Biochemist: The target is a gamma carbonic anhydrase family protein: MIFPFKNKKPRIHPSAFVALGAQVIGDVKLDKGVSVWFSSVLRGDIAAIRVGEGTNIQDGCVIHVDADKPCVLKKWIVMGHQATAHACTVEDGVLIGIGARILSGAHVGAYSLIGAGALVLENARIPERSLVLGVPGRVARRLTSREVAAQISAARRYVALAAVYKKYLG

The starting nanobody, numbered sequentially, is: QVQLVESGGGLVQVGGSLRLSCVVSGSDVDILILGWYRQAPGKRREMVADIFSGGSTEYAGSVKGRFTISRDNAKKTSYLQMNNVKPEDTGVYYCRLVSVYEYWGQGTQVTVSS

Folding the sequences together gives this model.
Amino acid sequence: MIFPFKNKKPRIHPSAFVALGAQVIGDVKLDKGVSVWFSSVLRGDIAAIRVGEGTNIQDGCVIHVDADKPCVLKKWIVMGHQATAHACTVEDGVLIGIGARILSGAHVGAYSLIGAGALVLENARIPERSLVLGVPGRVARRLTSREVAAQISAARRYVALAAVYKKYLG
Amino acid sequence: QVQLVESGGGLVQVGGSLRLSCVVSGSDVDILILGWYRQAPGKRREMVADIFSGGSTEYAGSVKGRFTISRDNAKKTSYLQMNNVKPEDTGVYYCRLVSVYEYWGQGTQVTVSS
Repeated sequence: MIFPFKNKKPRIHPSAFVALGAQVIGDVKLDKGVSVWFSSVLRGDIAAIRVGEGTNIQDGCVIHVDADKPCVLKKWIVMGHQATAHACTVEDGVLIGIGARILSGAHVGAYSLIGAGALVLENARIPERSLVLGVPGRVARRLTSREVAAQISAARRYVALAAVYKKYLG
Repeated sequence: QVQLVESGGGLVQVGGSLRLSCVVSGSDVDILILGWYRQAPGKRREMVADIFSGGSTEYAGSVKGRFTISRDNAKKTSYLQMNNVKPEDTGVYYCRLVSVYEYWGQGTQVTVSS
């Protein structure tokens, strides 16, 4: 379901895919090639949600905001199943692992990998190309260029897959 | 069309220096990683250096401390400064671009002579 909150309604690029059972509410902008998968909730009621080109929001994800704290996902991000992004900024090419949680005010630097189930605490500053593991999340090491290229390739593959779903379900 | 054009290759004496350039031209494309790979005769292509859009770098162990990769975003250009070159640095050097897709230049020959 795609619906407004007060006087703000979602702005969805024509090439974006929003799956059945996904909820997209209020001040949400989905750029070119974005996909929002089954049962995900993007609720832009008290602040904005912005999702950059080529980013995928996999099944059962939650994106929410705080007053005066939007949630910004930049380009070519993979947001794994059942992950949560709450009032945070995630830079280009980040992989958010299955079930990971990124809390209010956190900043995740480009090309980082947030491990499955990892917890990025409020206001954390994750440098670029960081592998983050655990609860609470800690930087374990830097990613290699090969690992980063694989993450970007995964995002590209989701754009292609979303296009197939869009044609079949359309 | 996206094109990668290398320049600066040639003959250099052992212990000398050489600077390679790679210009990215063509359609508006996200430049996420710019890099240099090399291939010696009879060997596989290997990574030499990568530079990410945010400025961080990665080097092969064999060139760390001797080679420096940099980029000029306004010119869509990467540079490989090769210092204190060794005979094992001889090979064809390829520019690599990682965007949504992966692109390669045609290569430029570097020959290290004694």

Structural biologist: The structures, and every judgement that binding rises, falls or holds, are computed rather than measured.

Biochemist: The first round combines G54Y, S56G and E58L in CDR2. G54 grazes target E128, S56 hydrogen-bonds to target E128 and R129, and E58 pairs with R129, touches T144 and hydrogen-bonds to S145. True or false: the variant binds less tightly than its parent, the starting design.

Structural biologist: True, it is predicted to bind less tightly. Y54 gains contacts with target Y111, E128 and R129, but G56 makes no lasting contact and L58 merely rests against S145. The lost polar bonds probably outweigh the added ring.

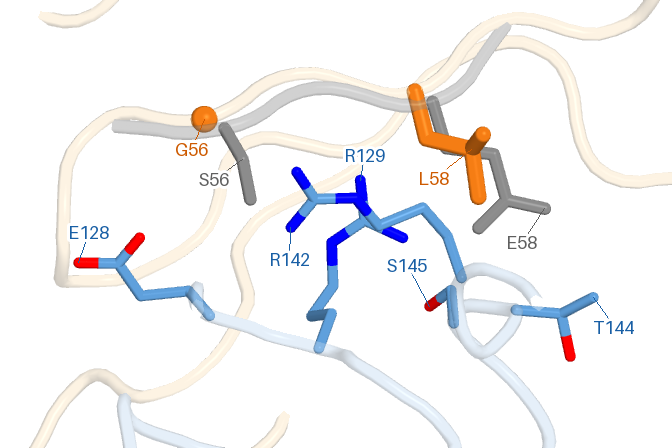
E58L and S56G near target E128, R129 and S145, with old side chains gray, new ones orange and target residues blue. Each close-up shows one of several predicted models, with close polar atoms joined by dashes; the text counts only contacts that most of the models share.

Biochemist: If we make E58D alone, shortening that partner of target R129 and S145, do we lose affinity?

Structural biologist: No, the prediction is a gain, and this becomes the parent. D58 keeps only the salt bridge, while binder R96 picks up a hydrogen bond to target S145. The contacts don't clearly explain the improvement.

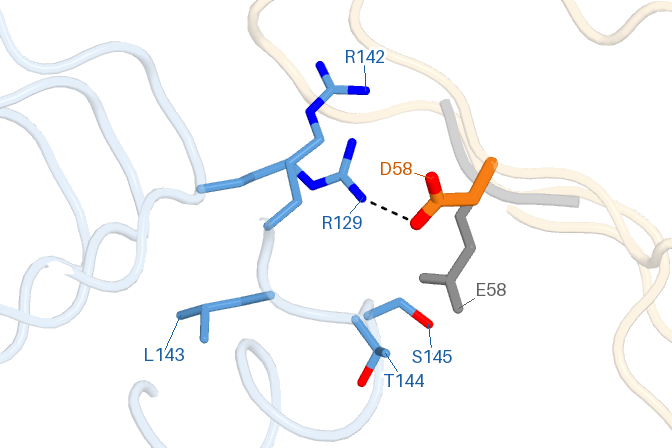
E58D beside target R129, T144 and S145.

Biochemist: F52 lies against target Y111, R129, S145 and V148. In CDR3, S99 skims target I152 and Y101 leans on R156. What verdict would you give F52P, S99Y and Y101L together?

Structural biologist: Unfavourable; predicted binding drops sharply, with no reliable docking arrangement. Losing two aromatic contacts could be responsible, but the changes can't be separated.

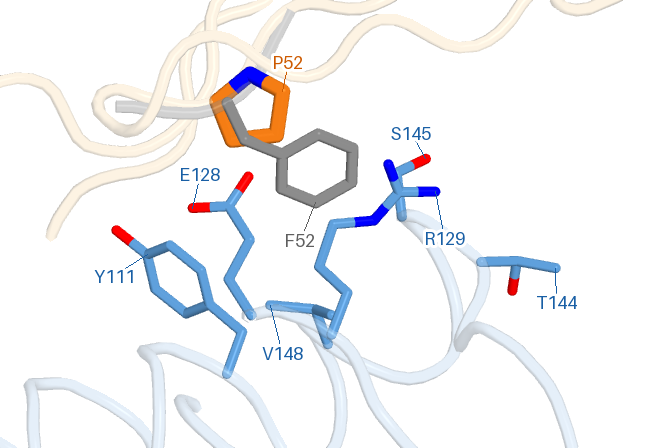
F52P, with the variant laid onto the parent's pose, near target Y111, R129 and V148.

Biochemist: D50 touches and hydrogen-bonds to target S145. What does D50T do to the strength of the complex?

Structural biologist: It weakens the modelled complex. T50 still touches the serine, but the hydrogen bond goes, as do the contacts of binder I33 and R96 with it. The carboxylate seems to help organise this patch.

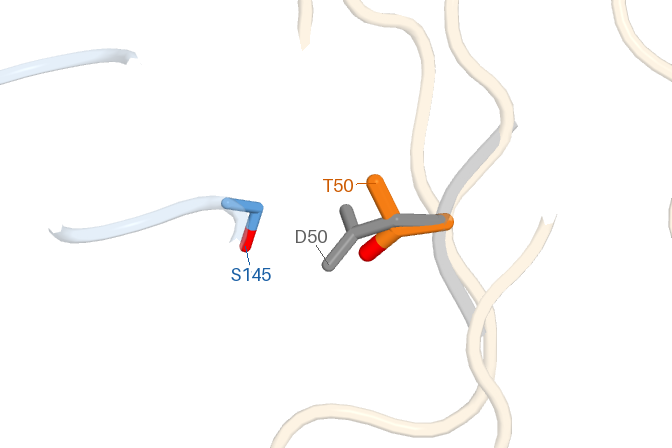
D50T beside target S145.

Biochemist: Will S56W, replacing the hydroxyl bonded to target E128 and R129, let the binder engage more strongly?

Structural biologist: No, much less strongly in the model. W56 lies against R129 without either hydrogen bond. Binder D58 gains bonds to target S145, but distant D30 loses its contacts, suggesting that the bulky ring shifts the whole binder.

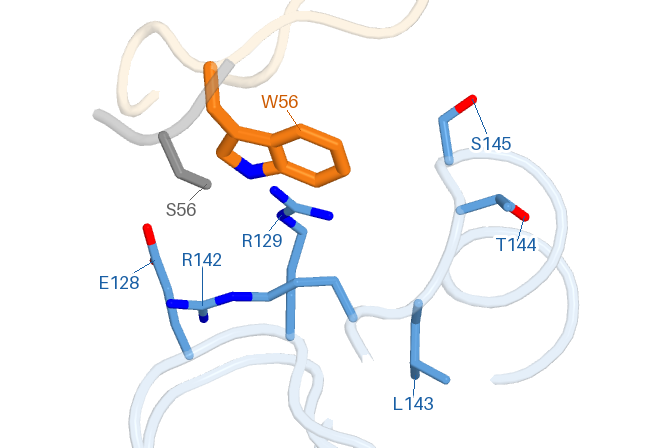
S56W near target E128 and R129.

Biochemist: In CDR1, D30 salt-bridges to target K75, hydrogen-bonds to W76 and sits near the like-charged E53, while I33 touches target S145 and V148. D50 also bonds to S145. Would binding be better or worse after D30T, I33L and D50N?

Structural biologist: Far worse, apparently; the prediction finds no convincing placement. Removing two interacting carboxylates may matter, though no single change can be blamed.

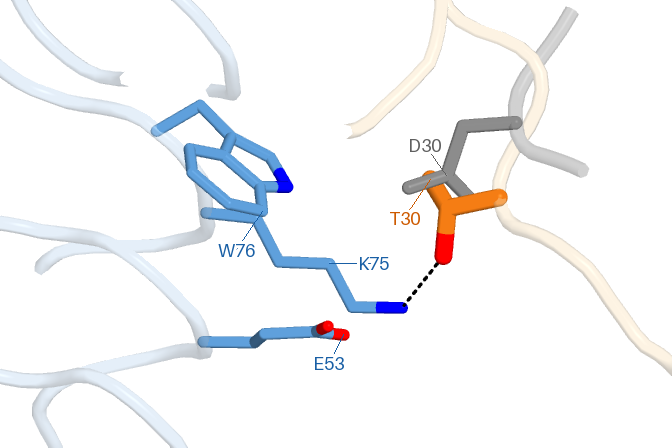
D30T near target E53, K75 and W76.

Biochemist: S56K puts lysine where serine bonds to target E128 and R129. True or false: it binds less tightly than the parent.

Structural biologist: True, and by a large predicted margin, with no trustworthy pose. Lysine could in principle pair with E128, but its length and a positive charge beside R129 probably count against it.

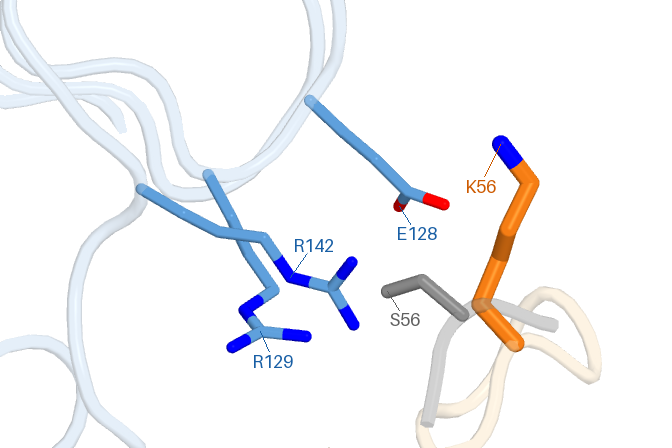
S56K near target E128, R129 and R142.

Biochemist: G54 brushes target E128, D58 pairs with target R129, and Y101 rests on target R156. If we make G54S, D58V and Y101H, do we lose affinity?

Structural biologist: Yes, predicted affinity falls steeply and the binding position becomes uncertain. Valine cannot form the salt bridge, which is one possible cause among three changes.

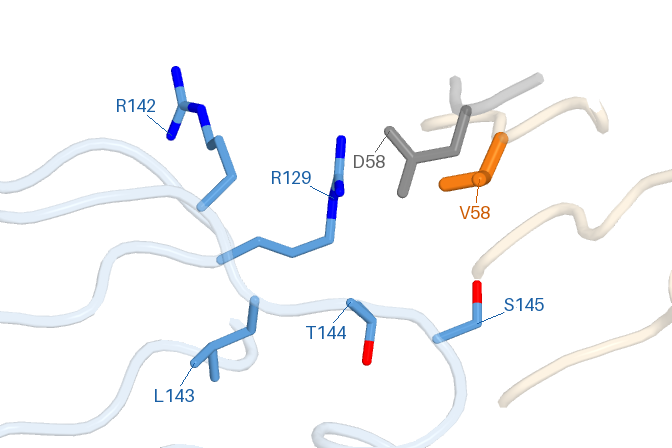
D58V near target R129 and S145.

Biochemist: What is your verdict on F52E, S56E and S99V? They replace the ring against target Y111 and V148, the hydroxyl bonded to E128 and R129, and a slight contact with I152.

Structural biologist: Strongly unfavourable in the prediction, which settles on no dependable pose. Two new acids near target E128, one replacing a hydrophobic ring, plausibly suit this surface poorly.

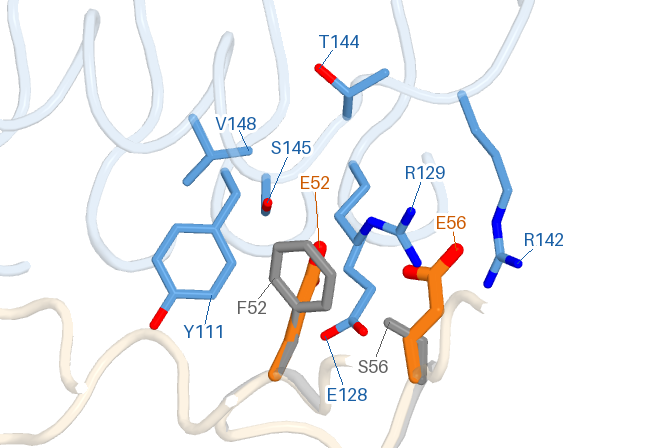
F52E and S56E, with the variant laid onto the parent's pose, near target Y111, E128 and R129.

Biochemist: L32 contacts target Y111 and I152, D58 pairs with target R129, and E102 only grazes target A149. What do L32F, D58E and E102K do to the complex?

Structural biologist: They are predicted to strengthen it, giving a new parent. F32 keeps leucine's contacts and also reaches target W76 and D92. The restored E58 trades the salt bridge for contact with T144 and hydrogen bonds to S145, while K102 remains peripheral. Binder G54 gains a backbone bond to target E128, though D30 and R96 each lose a hydrogen bond. The ring's wider coverage is a plausible reason, but this round doesn't isolate it.

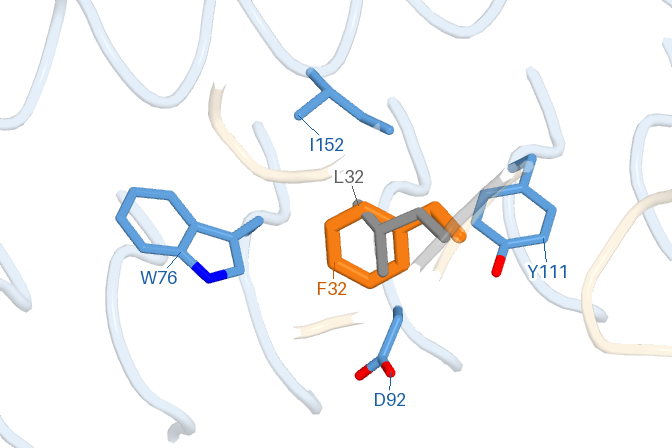
L32F among target W76, D92, Y111 and I152.

Biochemist: I33 touches target S145 and V148, S53 hydrogen-bonds to target Y111, and G55 skims target E128. Will I33Y, S53D and G55Y make the binder engage more strongly?

Structural biologist: No, far less strongly by prediction, and no credible pose emerges. Two tyrosines in place of smaller residues may crowd the interface.

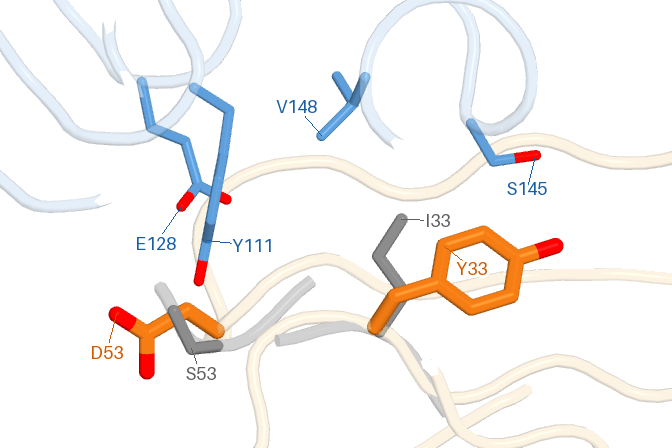
I33Y and S53D, with the variant laid onto the parent's pose, near target Y111, S145 and V148.

Biochemist: Better or worse after F32Y, I33L and Y101R? F32 covers target W76, D92, Y111 and I152, I33 meets S145 and V148, and Y101 lies along R156.

Structural biologist: Worse, according to the model. Y32 keeps those contacts and adds a hydrogen bond to target D92, but L33 loses V148 and R101 puts a positive charge against R156. Either could outweigh the new bond, so tyrosine itself remains unjudged.

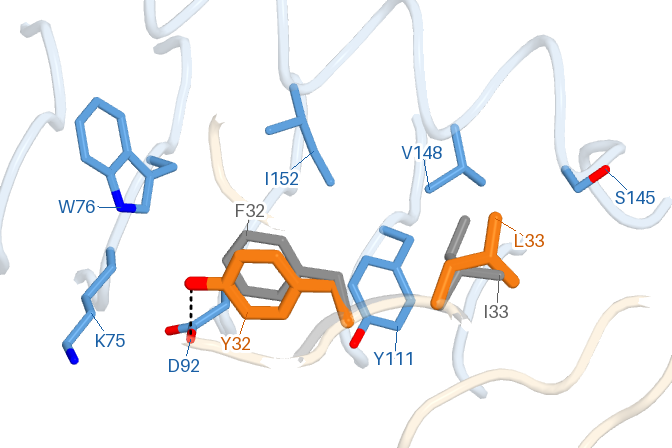
F32Y and I33L near target D92, Y111, S145 and V148.

Biochemist: F52L swaps the ring touching target Y111, R129, S145 and V148 for a branched chain. True or false: it binds less tightly than the parent.

Structural biologist: True, predicted binding is weaker. L52 keeps Y111 and R129 but no longer reaches S145 or V148. Contacts rearrange elsewhere, including a regained salt bridge from binder E58 to target R129, yet apparently don't compensate for the smaller side chain.

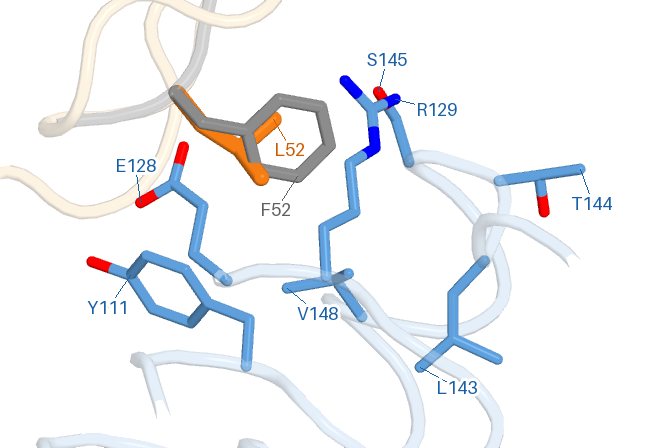
F52L near target Y111, R129, S145 and V148.

Biochemist: If we make F32G, removing the side chain against target W76, D92, Y111 and I152, do we lose affinity?

Structural biologist: Yes, the computed loss is large. G32 only brushes Y111, and binder S53 loses its hydrogen bond to that tyrosine. The ring seems to anchor this region.

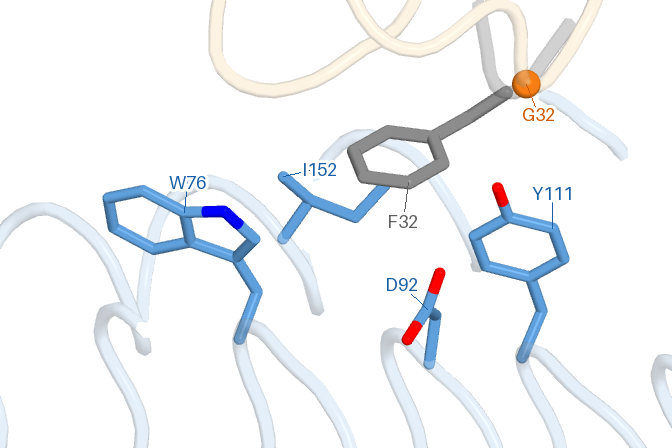
F32G near target W76, D92, Y111 and I152.

Biochemist: S53 hydrogen-bonds to target Y111. What verdict would you give S53D alone?

Structural biologist: Neutral; predicted binding is about level, so the parent stays. D53 keeps the bond and lies against Y111. Binder E58 regains its salt bridge while G54 and S56 lose backbone bonds to target E128, perhaps an even trade. This also points toward the tyrosines in the earlier loss with I33Y and G55Y.

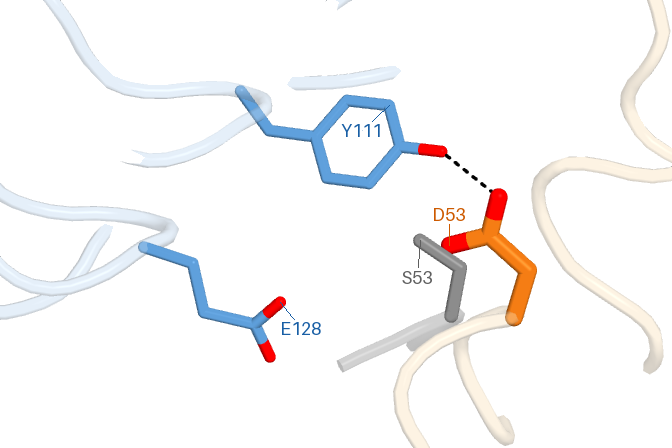
S53D beside target Y111 and E128.

Biochemist: F32E puts an acid in place of the ring on target W76, D92, Y111 and I152. What does that do to the complex?

Structural biologist: It greatly weakens the predicted complex. E32 touches and hydrogen-bonds to Y111 but loses the other partners, and binder G54 and V100 lose backbone bonds. A carboxylate probably fits badly on a largely hydrophobic patch bordered by acidic D92.

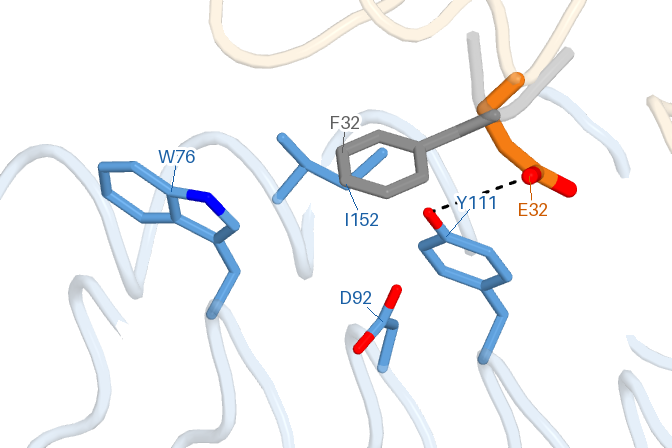
F32E near target W76, D92, Y111 and I152.

Biochemist: Which design is best overall?

Structural biologist: The one from the L32F, D58E and E102K round: QVQLVESGGGLVQVGGSLRLSCVVSGSDVDIFILGWYRQAPGKRREMVADIFSGGSTEYAGSVKGRFTISRDNAKKTSYLQMNNVKPEDTGVYYCRLVSVYKYWGQGTQVTVSS

With E58 restored, it differs from the start only by L32F and E102K. It is predicted to bind far better, through a confidently modelled interface.

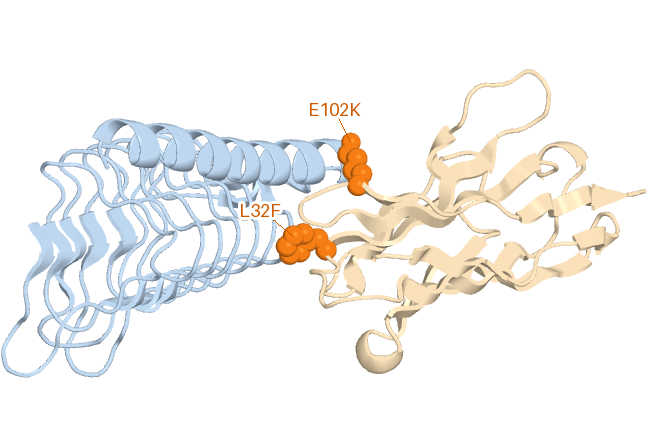
The final complex, target pale blue and binder pale orange, with side chains that differ from the start as orange spheres.

Biochemist: So what does this target want from a binder?

Structural biologist: The predictions favor two phenylalanines around target Y111: binder F32 extending to W76 and I152, and F52 extending to S145 and V148. Polar contacts flank them. Binder position 56 suits a small serine bonding to target E128 and R129, position 50 an aspartate for target S145, and position 58 an acid, with aspartate ahead in the only direct comparison. Position 53 accepts serine or aspartate.

Binder D30 pairing with target K75, I33 against V148, and V100 and Y101 against R156 complete the interface, though none was changed alone. The predictions argue against glycine or glutamate at binder position 32, a smaller side chain at 52, threonine at 50, and bulky or positively charged residues at 56.